The target is a bacterial ChrR-like cupin domain-containing protein, with this sequence: MTLAPERPDSTPMPTPVESPGAVHARFGTTFADGSELVHAGDVPWTPWGMPGTHFKLLHVDDDSSLMVFLLRVEPGTVAALHKHYGAAHAFTLQGWWGYDDRYVGEGEYIKEAGGITHMPVVSPEGTTMLAFGYGPIAGVDEDGTVLGVIDIDWMYEAAKANGAADHIRRTGAAAG

The starting design is a 68-residue minibinder: MSENPEKITEKQFNFLLREFEKHVKVWKEFGESKEALEMLIEGFKKFFPKDSKEEKEFQEKAQKIIKQ

The predicted pose of the binder on its target:
């Protein structure tokens, strides 16, 4: 297969081709085989659960309760104490962040076990990460009392209200 | 998720101070500046009622911790 170069001195990314059966949205494409491409650069940042935090929703899977998003945290932000009900995975794109005895720098990956409660801090330059969350995230107090919940519905409605969810497909009753 | 609470208990205060101290130890091992540590103080202060006695007490104790 020959790539169609438009940039000298390198092997370019393939030139986009018309794709029969594709469904194009403002920020991405769903292809006939069910694959999805999101142009994250075009997605607006949406305020997340606290000042100084923003997200870009990339994908949701209602059946597995999966939410995939970019998270950006501004310098000086301390994440409120929260619990992950399912596992969460993160890959640090810029800066570093951490909690307790574990800190995650650029190019590093962490799986946070389901059921953990933590209060991460971020580097003085802030941080950006790619995140995969299974199930809801609850803000809690030190006794474990639930103070608020972020789940797929919350993320989707927040992004939609900000004009940042055109590429997101919901299924079942959640699509209603 | 609300930011500044209306009140804070002694248990909550002690929890936040303990978390702060743990992070300061790591940040000092990373060689972070005093300015960076003061930024961390400001980040933690938003878990306290704004302009409260508890916020001021946290500020004072946190400053001592970063200066050690």
């Amino acid at each position: 297969m020959t790539l169609a170069p438009e940039r000298p001195d390198s092997t370019p990314m393939p030139t986009p081709v018309e794709s029969p059966g594709a469904v194009h949205a403002r920020f991405g494409t769903t292809f006939a085989d069910g694959s999805e491409l999101v142009h994250a650069g075009d997605v607006p940042w949406t305020p997340w659960g606290m000042p100084g935090t923003h997200f870009k929703l990339l994908h949701v899977d209602d059946d597995s309760s999966l939410m995939v998003f970019l998270l950006r945290v501004e310098p000086g932000t301390v994440a409120a104490l929260h619990k992950h009900y399912g596992a969460a995975h993160a890959f640090t794109l810029q800066g570093w962040w951490g909690y307790d005895d574990r800190y995650v720098g650029e190019g590093e990956y962490i799986k946070e076990a389901g059921g953990i409660t933590h209060m991460p801090v971020v580097s003085p330059e802030g941080t950006t990460m790619l995140a995969f969350g299974y199930g809801p995230i609850a803000g809690v107090d030190e006794d474990g009392t639930v103070l608020g919940v972020i789940d797929i519905d919350w993320m989707y409605e927040a992004a939609k209200a900000n004009g940042a969810a055109d590429h997101i497909r919901r299924t079942g009753a959640a699509a209603g | 998720m609300s930011e500044n609470p209306e009140k804070i208990t002694e248990k909550q205060f002690n929890f936040l101070l303990r978390e702060f101290e743990k992070h300061v130890k790591v940040w000092k091992e990373f060689g972070e500046s005093k300015e960076a540590l003061e930024m961390l103080i400001e980040g933690f202060k938003k878990f306290f009622p704004k302009d409260s006695k508890e916020e001021k007490e946290f500020q004072e104790k946190a400053q001592k911790i970063i200066k050690q």

The site combines an aromatic patch around target W96 and Y103, a largely nonpolar loop from M119 to P124, nearby V78, A80 and L81, and an acidic stretch from D141 to D143. The binder lays two helices across it. Helix 1 runs from the acidic stretch to the aromatic patch, while helix 2 covers V78 and its neighbors.

All structures and outcomes here are computer predictions, not laboratory measurements. Each round edits the best design so far, called the parent.

## Round 1: Positions 23 and 46

The H23->T/K46->E variant is likely to bind less avidly than the parent. Binder H23, in helix 1, touches target Y99 and V121 and hydrogen-bonds to Y103 and the M119 backbone, whereas K46 in helix 2 has no steady partner. Threonine may be too short to stand in for histidine, but the variant has no reliable pose and the edits cannot be separated. Neither is kept.

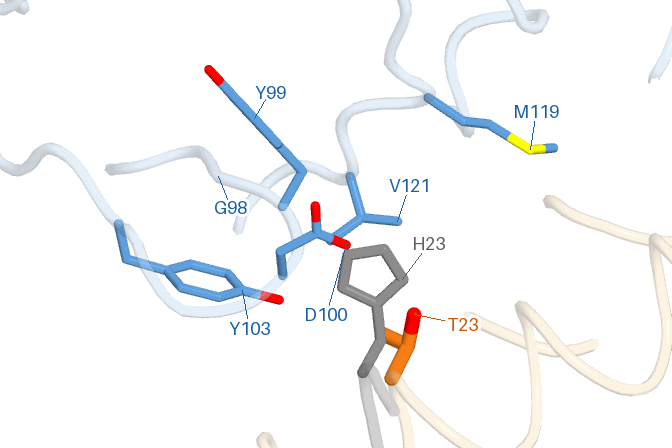
H23->T near target Y99, Y103, M119 and V121, with the old side chain gray, the new one orange and target residues blue. Here and below, any dashes link polar atoms that lie close in one sampled model; some don't hold up in repeat predictions, and the text doesn't count them.

## Round 2: Positions 1 and 15

The binder bearing M1->L/F15->L is predicted to engage the target far more tightly than the parent does. Binder M1 had no stable contact, but L1 rests against target M119 and forms a backbone-to-backbone hydrogen bond with V140. In helix 1, the smaller L15 gives up target L81 and retains E142, which gains a hydrogen bond from binder Q12. Anchoring the loose N-terminus is a plausible explanation, though both edits arrive together. This becomes the parent.

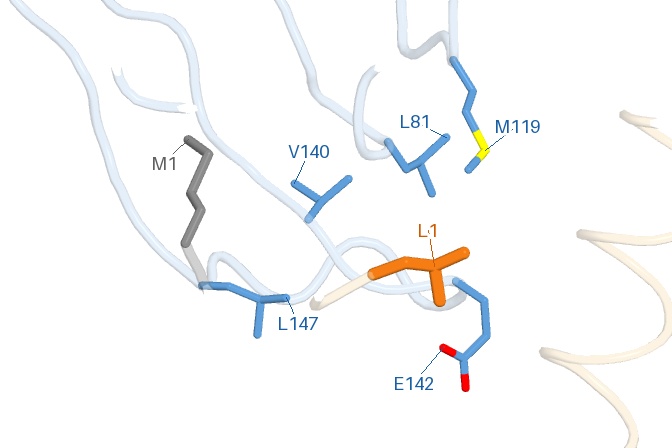
M1->L near target L81, M119 and V140, with the old binder overlaid on the new pose.

## Round 3: Positions 3 and 32

Carrying E3->A/E32->H, the binder is greatly impaired in predicted binding. Binder A3 touches target P51 just as E3 did. In the loop between the helices, E32 lay against target W96 and P124, but H32 reaches only W96. Binder F30 also leaves the aromatic patch and L1 loses its bond to V140, suggesting that both ends of the interface loosen. The parent stays.

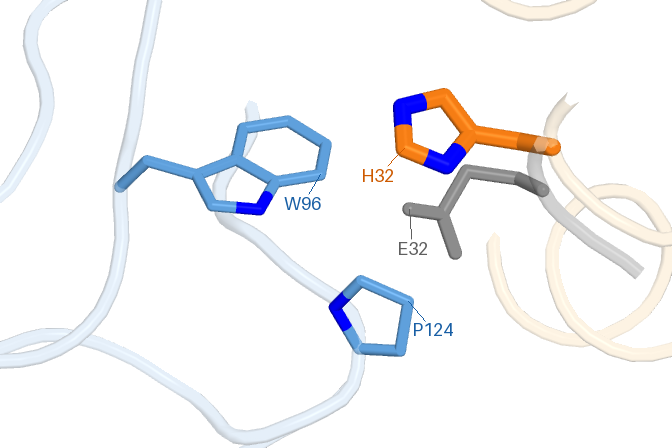
E32->H beside target W96 and P124.

## Round 4: Positions 2 and 32

Put simply, S2->P/E32->W is expected to make this binder stick much less tightly. Binder position 2 only grazes target L147 either way, and W32 preserves the contacts with W96 and P124. Binder L1 and K46 even gain partners, target D141 and the V78 backbone respectively. The contacts do not explain the drop, and both edits are discarded.

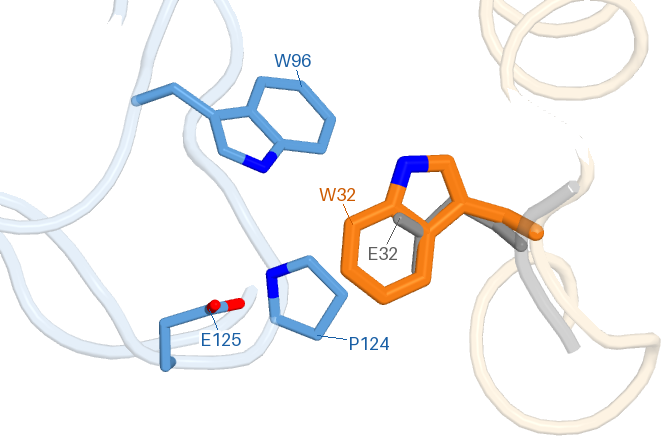
E32->W near target W96, P124 and E125.

## Round 5: Position 43

The G43->Q variant is likely to bind far less avidly than the parent. Binder G43, in helix 2, skims target G76 and V78, and glutamine presses against both. Meanwhile, binder A36 loses target P124 and M39 loses P75. Glycine may let the helix lie close, with a long side chain acting as a wedge. G43 remains.

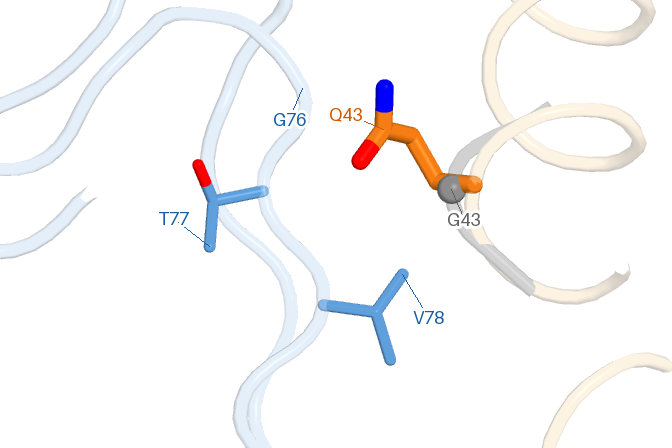
G43->Q next to target G76, T77 and V78.

## Round 6: Positions 43 and 44

With G43->R/F44->M, the binder engages the target much less tightly in the prediction. Binder R43 reaches target P75, but the pose shifts. F44 sat on target V78, M119 and V121, whereas M44 only brushes G76 and V78. Binder K22 and H23 find new backbone hydrogen bonds, while L1 loses its own. Crowding at 43 would fit the previous round, though removing the aromatic ring may also matter. Neither edit survives.

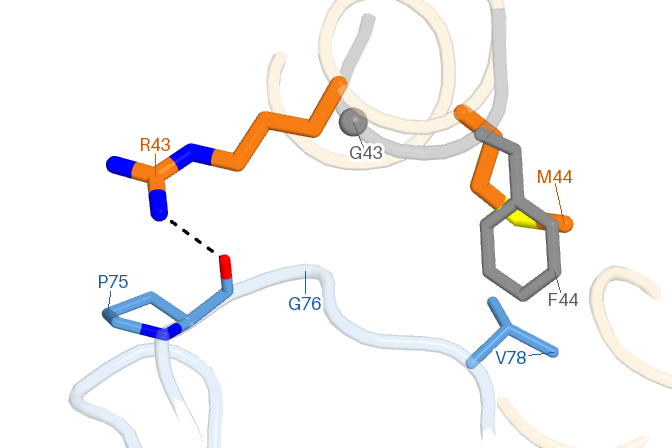
G43->R/F44->M near target P75, G76 and V78, with the old binder overlaid on the new pose.

## Round 7: Position 1

Carrying L1->H, the binder is sharply impaired in computed binding. The more polar histidine holds neither target M119 nor V140. Binder E3 lets go of P51, and Q12 and L15 release E142, although T9 gains a hydrogen bond to it. This single edit suggests that leucine steadies the whole N-terminal region, and L1 stays.

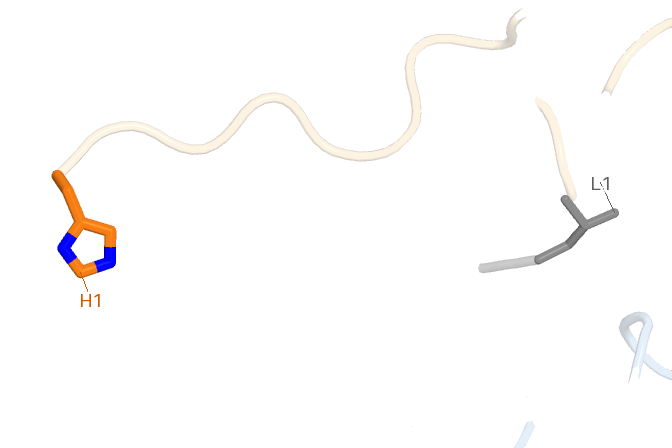
L1->H, with the old binder overlaid on the new pose and no target residue near enough to draw.

## Round 8: Position 32

L1 aside, the parent is also probed at the loop: E32->R is predicted to make it stick far less tightly. Binder R32 retains target W96 but loses P124, and nearby binder W27 parts from Y103 and V122. The longer, oppositely charged side chain may disturb how the loop seats against the aromatic patch. Glutamate is retained.

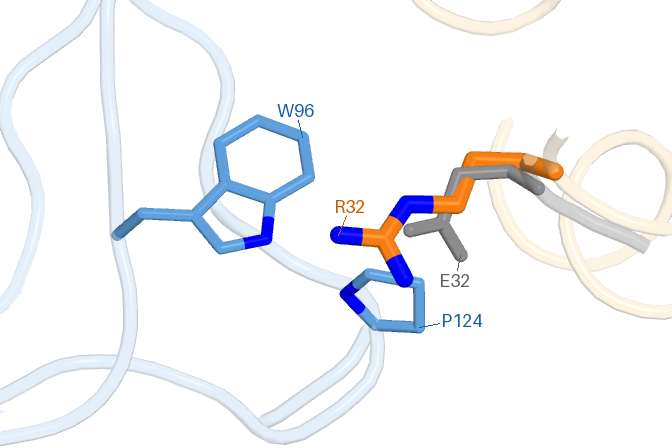
E32->R beside target W96 and P124.

## Round 9: Position 1

The L1->A variant is likely to bind much less avidly than the parent. Alanine makes no lasting contact, and binder E3, Q12 and L15 suffer the same losses as with histidine. Even the backbone bond to target V140 disappears, presumably because leucine's side chain holds the backbone in position. The parent is unchanged.

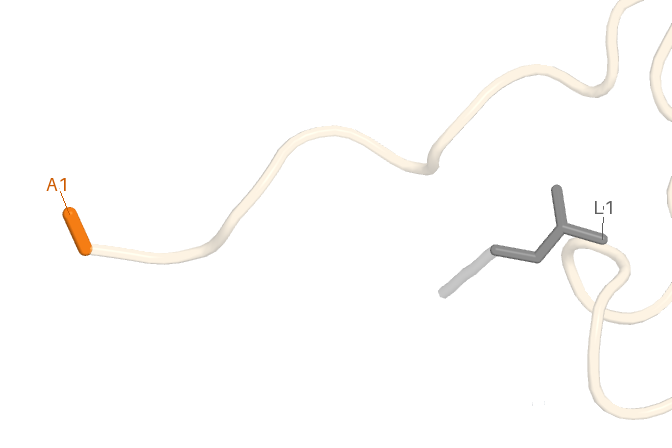
L1->A, with the old binder overlaid on the new pose and no target residue within drawing range.

## Round 10: Positions 1 and 15

The binder bearing L1->V/L15->H is expected to engage the target less tightly than the parent does. Binder V1 finds no steady hold, H15 only grazes target M119 and E142, and Q12 loses its hydrogen bond. Binder H23 gains some packing against Y103. Since methionine and valine both stay loose at position 1, leucine's shape seems to matter as well as its hydrophobicity. Both edits are dropped.

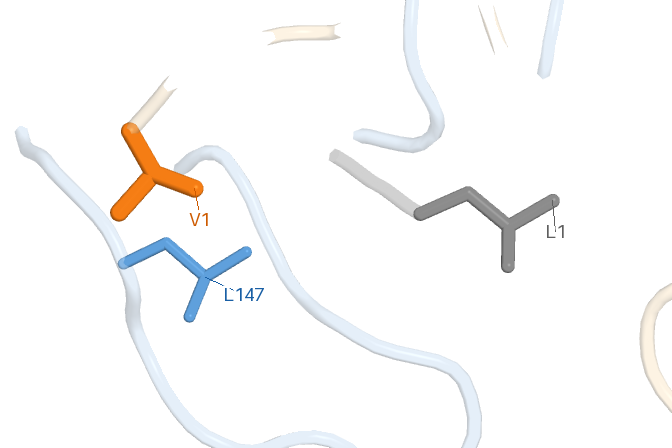
L1->V near target L147, with the old binder overlaid on the new pose.

## Round 11: Positions 22 and 44

Carrying K22->E/F44->L, the binder is essentially unchanged in predicted binding. Binder position 22 trades a salt bridge with target D100 for contact with V121, while L44 lies on T77 and V78, away from M119 and V121. The pose moves, costing L1 and Q12 their hydrogen bonds but giving binder R18 a salt bridge with E142 and L15 contact with L81. Gains and losses appear to cancel, and the parent stays.

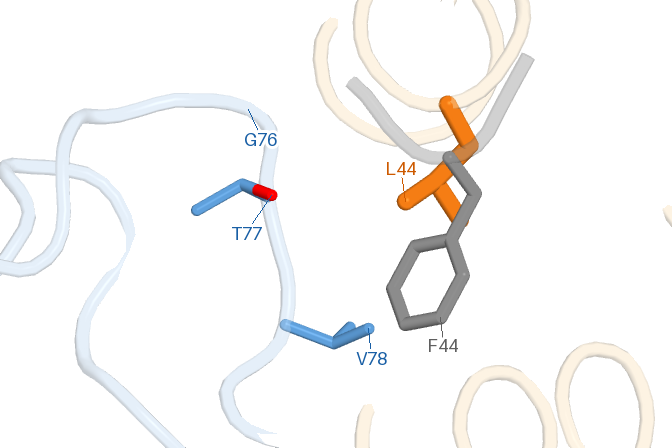
F44->L near target G76, T77 and V78, with the old binder overlaid on the new pose.

## Round 12: Position 27

Put simply, W27->F is predicted to make this binder stick more tightly. The smaller ring in helix 1 keeps target W96, V121 and P124, but gives up V122 and Y103, including the hydrogen bond. Binder V26 now reaches W96, H23 bonds to the P120 backbone and L1 touches L81, while the K22 salt bridge disappears. Less bulk may let the helix settle more comfortably. This is the new parent.

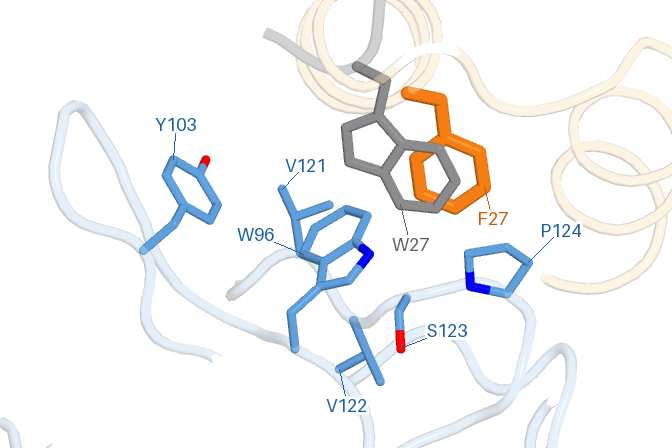
W27->F among target W96, Y103, V121 and P124.

## Round 13: Position 32

The E32->W variant is likely to bind far less avidly than the parent. Here binder E32 hydrogen-bonds to target W96 and lies against both it and P124, despite the like charge of nearby E125. Tryptophan makes no stable contact. Glutamate can accept a hydrogen bond from the target's indole, which may help explain why its bulkier replacements fare poorly. E32 stays.

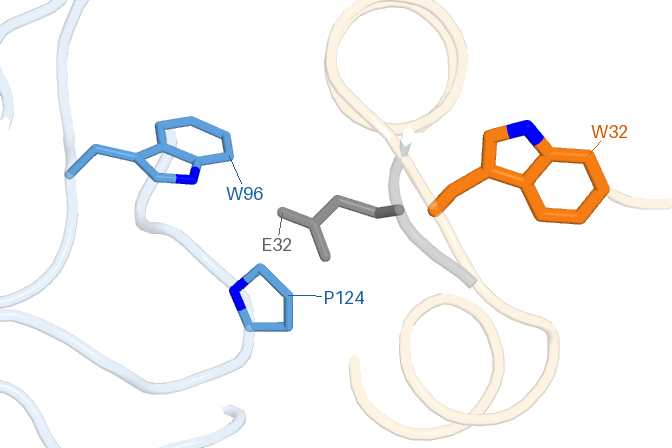
E32->W beside target W96 and P124.

## Round 14: Positions 3 and 15

The binder bearing E3->Y/L15->F is predicted to engage the target more tightly than the parent does. Binder Y3 leaves target P51 to lie against D141 and L147 and hydrogen-bond to E142. The restored F15 adds L81 and M119 to its E142 contact. Binder L1 relocates, touching I150 and switching its backbone bond from V140 to G49. Either ring could contribute, and tyrosine also removes a negative charge near the acidic stretch. Both edits are carried forward.

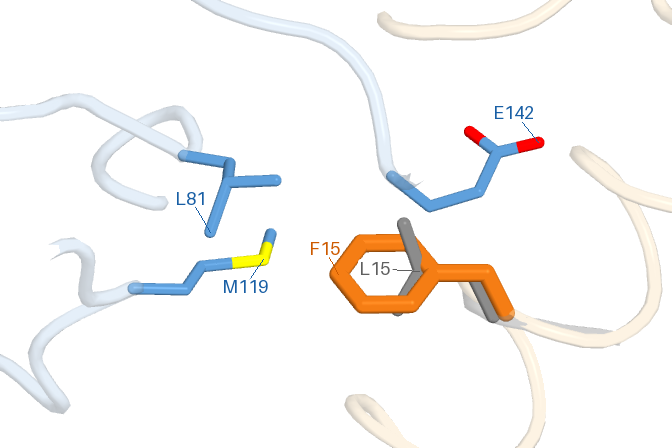
L15->F near target L81, M119 and E142.

## Round 15: Positions 39 and 44

Carrying M39->Y/F44->M, the binder is greatly impaired in modelled binding. In helix 2, M39 touched target P75, but Y39 has no steady partner. M44 retains V78 and M119. Farther away, binder L1 returns from G49 to V140, and Y3 loses D141 while gaining M50. A rigid ring may fit poorly at 39, but neither edit is isolated. The parent stands.

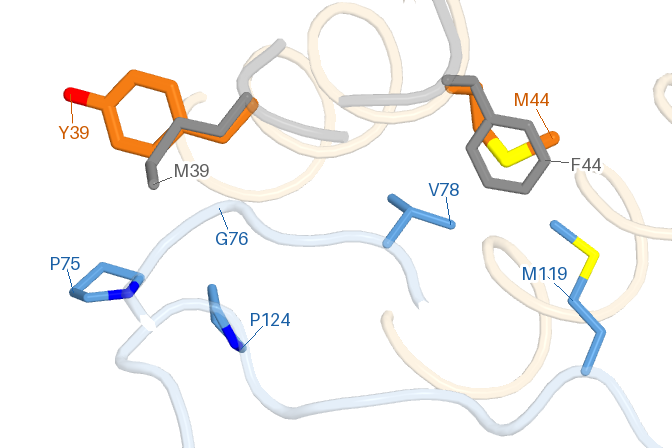
M39->Y/F44->M near target P75, V78, M119 and P124.

## Round 16: Position 26

V26->I is expected to leave this binder sticking about as tightly as before. In helix 1, both side chains contact target W96, Y103 and V121, so the extra carbon appears to fit without adding anything useful. Valine is kept.

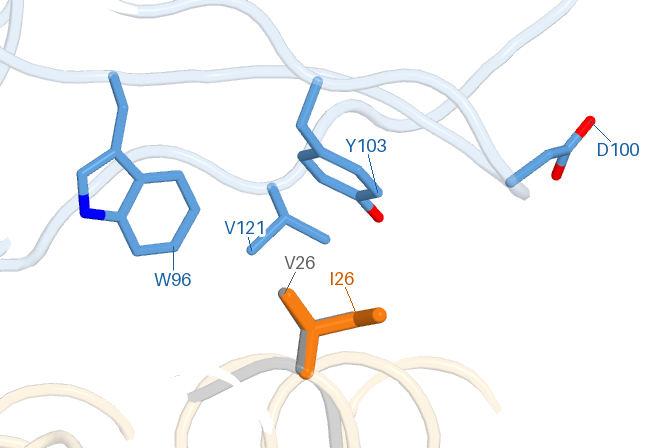
V26->I near target W96, Y103 and V121.

## What the target wants

The best design comes from round 14 and carries M1->L/E3->Y/W27->F, with F15 back as it began. Its interface is confidently modelled, and its predicted binding is far stronger than the starting design's.

Its sequence is: LSYNPEKITEKQFNFLLREFEKHVKVFKEFGESKEALEMLIEGFKKFFPKDSKEEKEFQEKAQKIIKQ

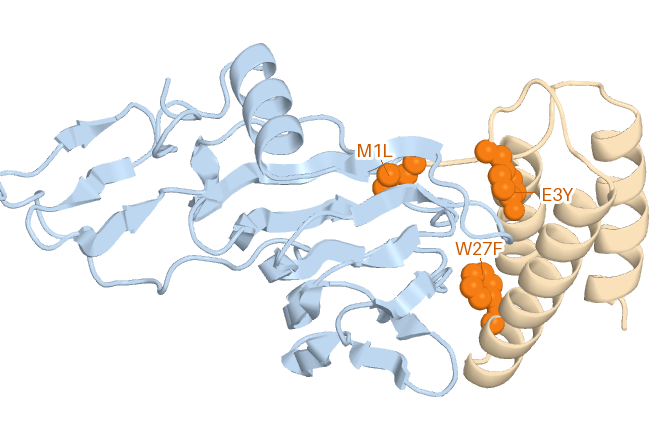
The whole final complex, with the target pale blue, the binder pale orange and side chains that differ from the start as orange spheres.

The predictions favor an anchored N-terminus. Leucine at binder position 1 nestles against target G49, M50, G139 and I150, while methionine, histidine, alanine and valine stay loose in the designs that carry them. Y3 and F15 are favored as a pair around target E142, and binder K11 supplies a salt bridge to D143.

At the aromatic patch, the predictions favor phenylalanine over tryptophan at binder position 27, with valine or isoleucine at 26 and F30 alongside. H23 provides a hydrogen bond to the target backbone. E32 is worth preserving, since every variant with histidine, arginine or tryptophan there has much weaker predicted binding.

Along helix 2, the modelled interface uses binder M39 against target P75, and F44 and F47 against V78 and M119. Leucine at 44 is tolerated alongside K22->E, whereas both designs with methionine there fare poorly. The predictions favor keeping glycine at 43 and avoiding long side chains, which appear to push the helix out of place.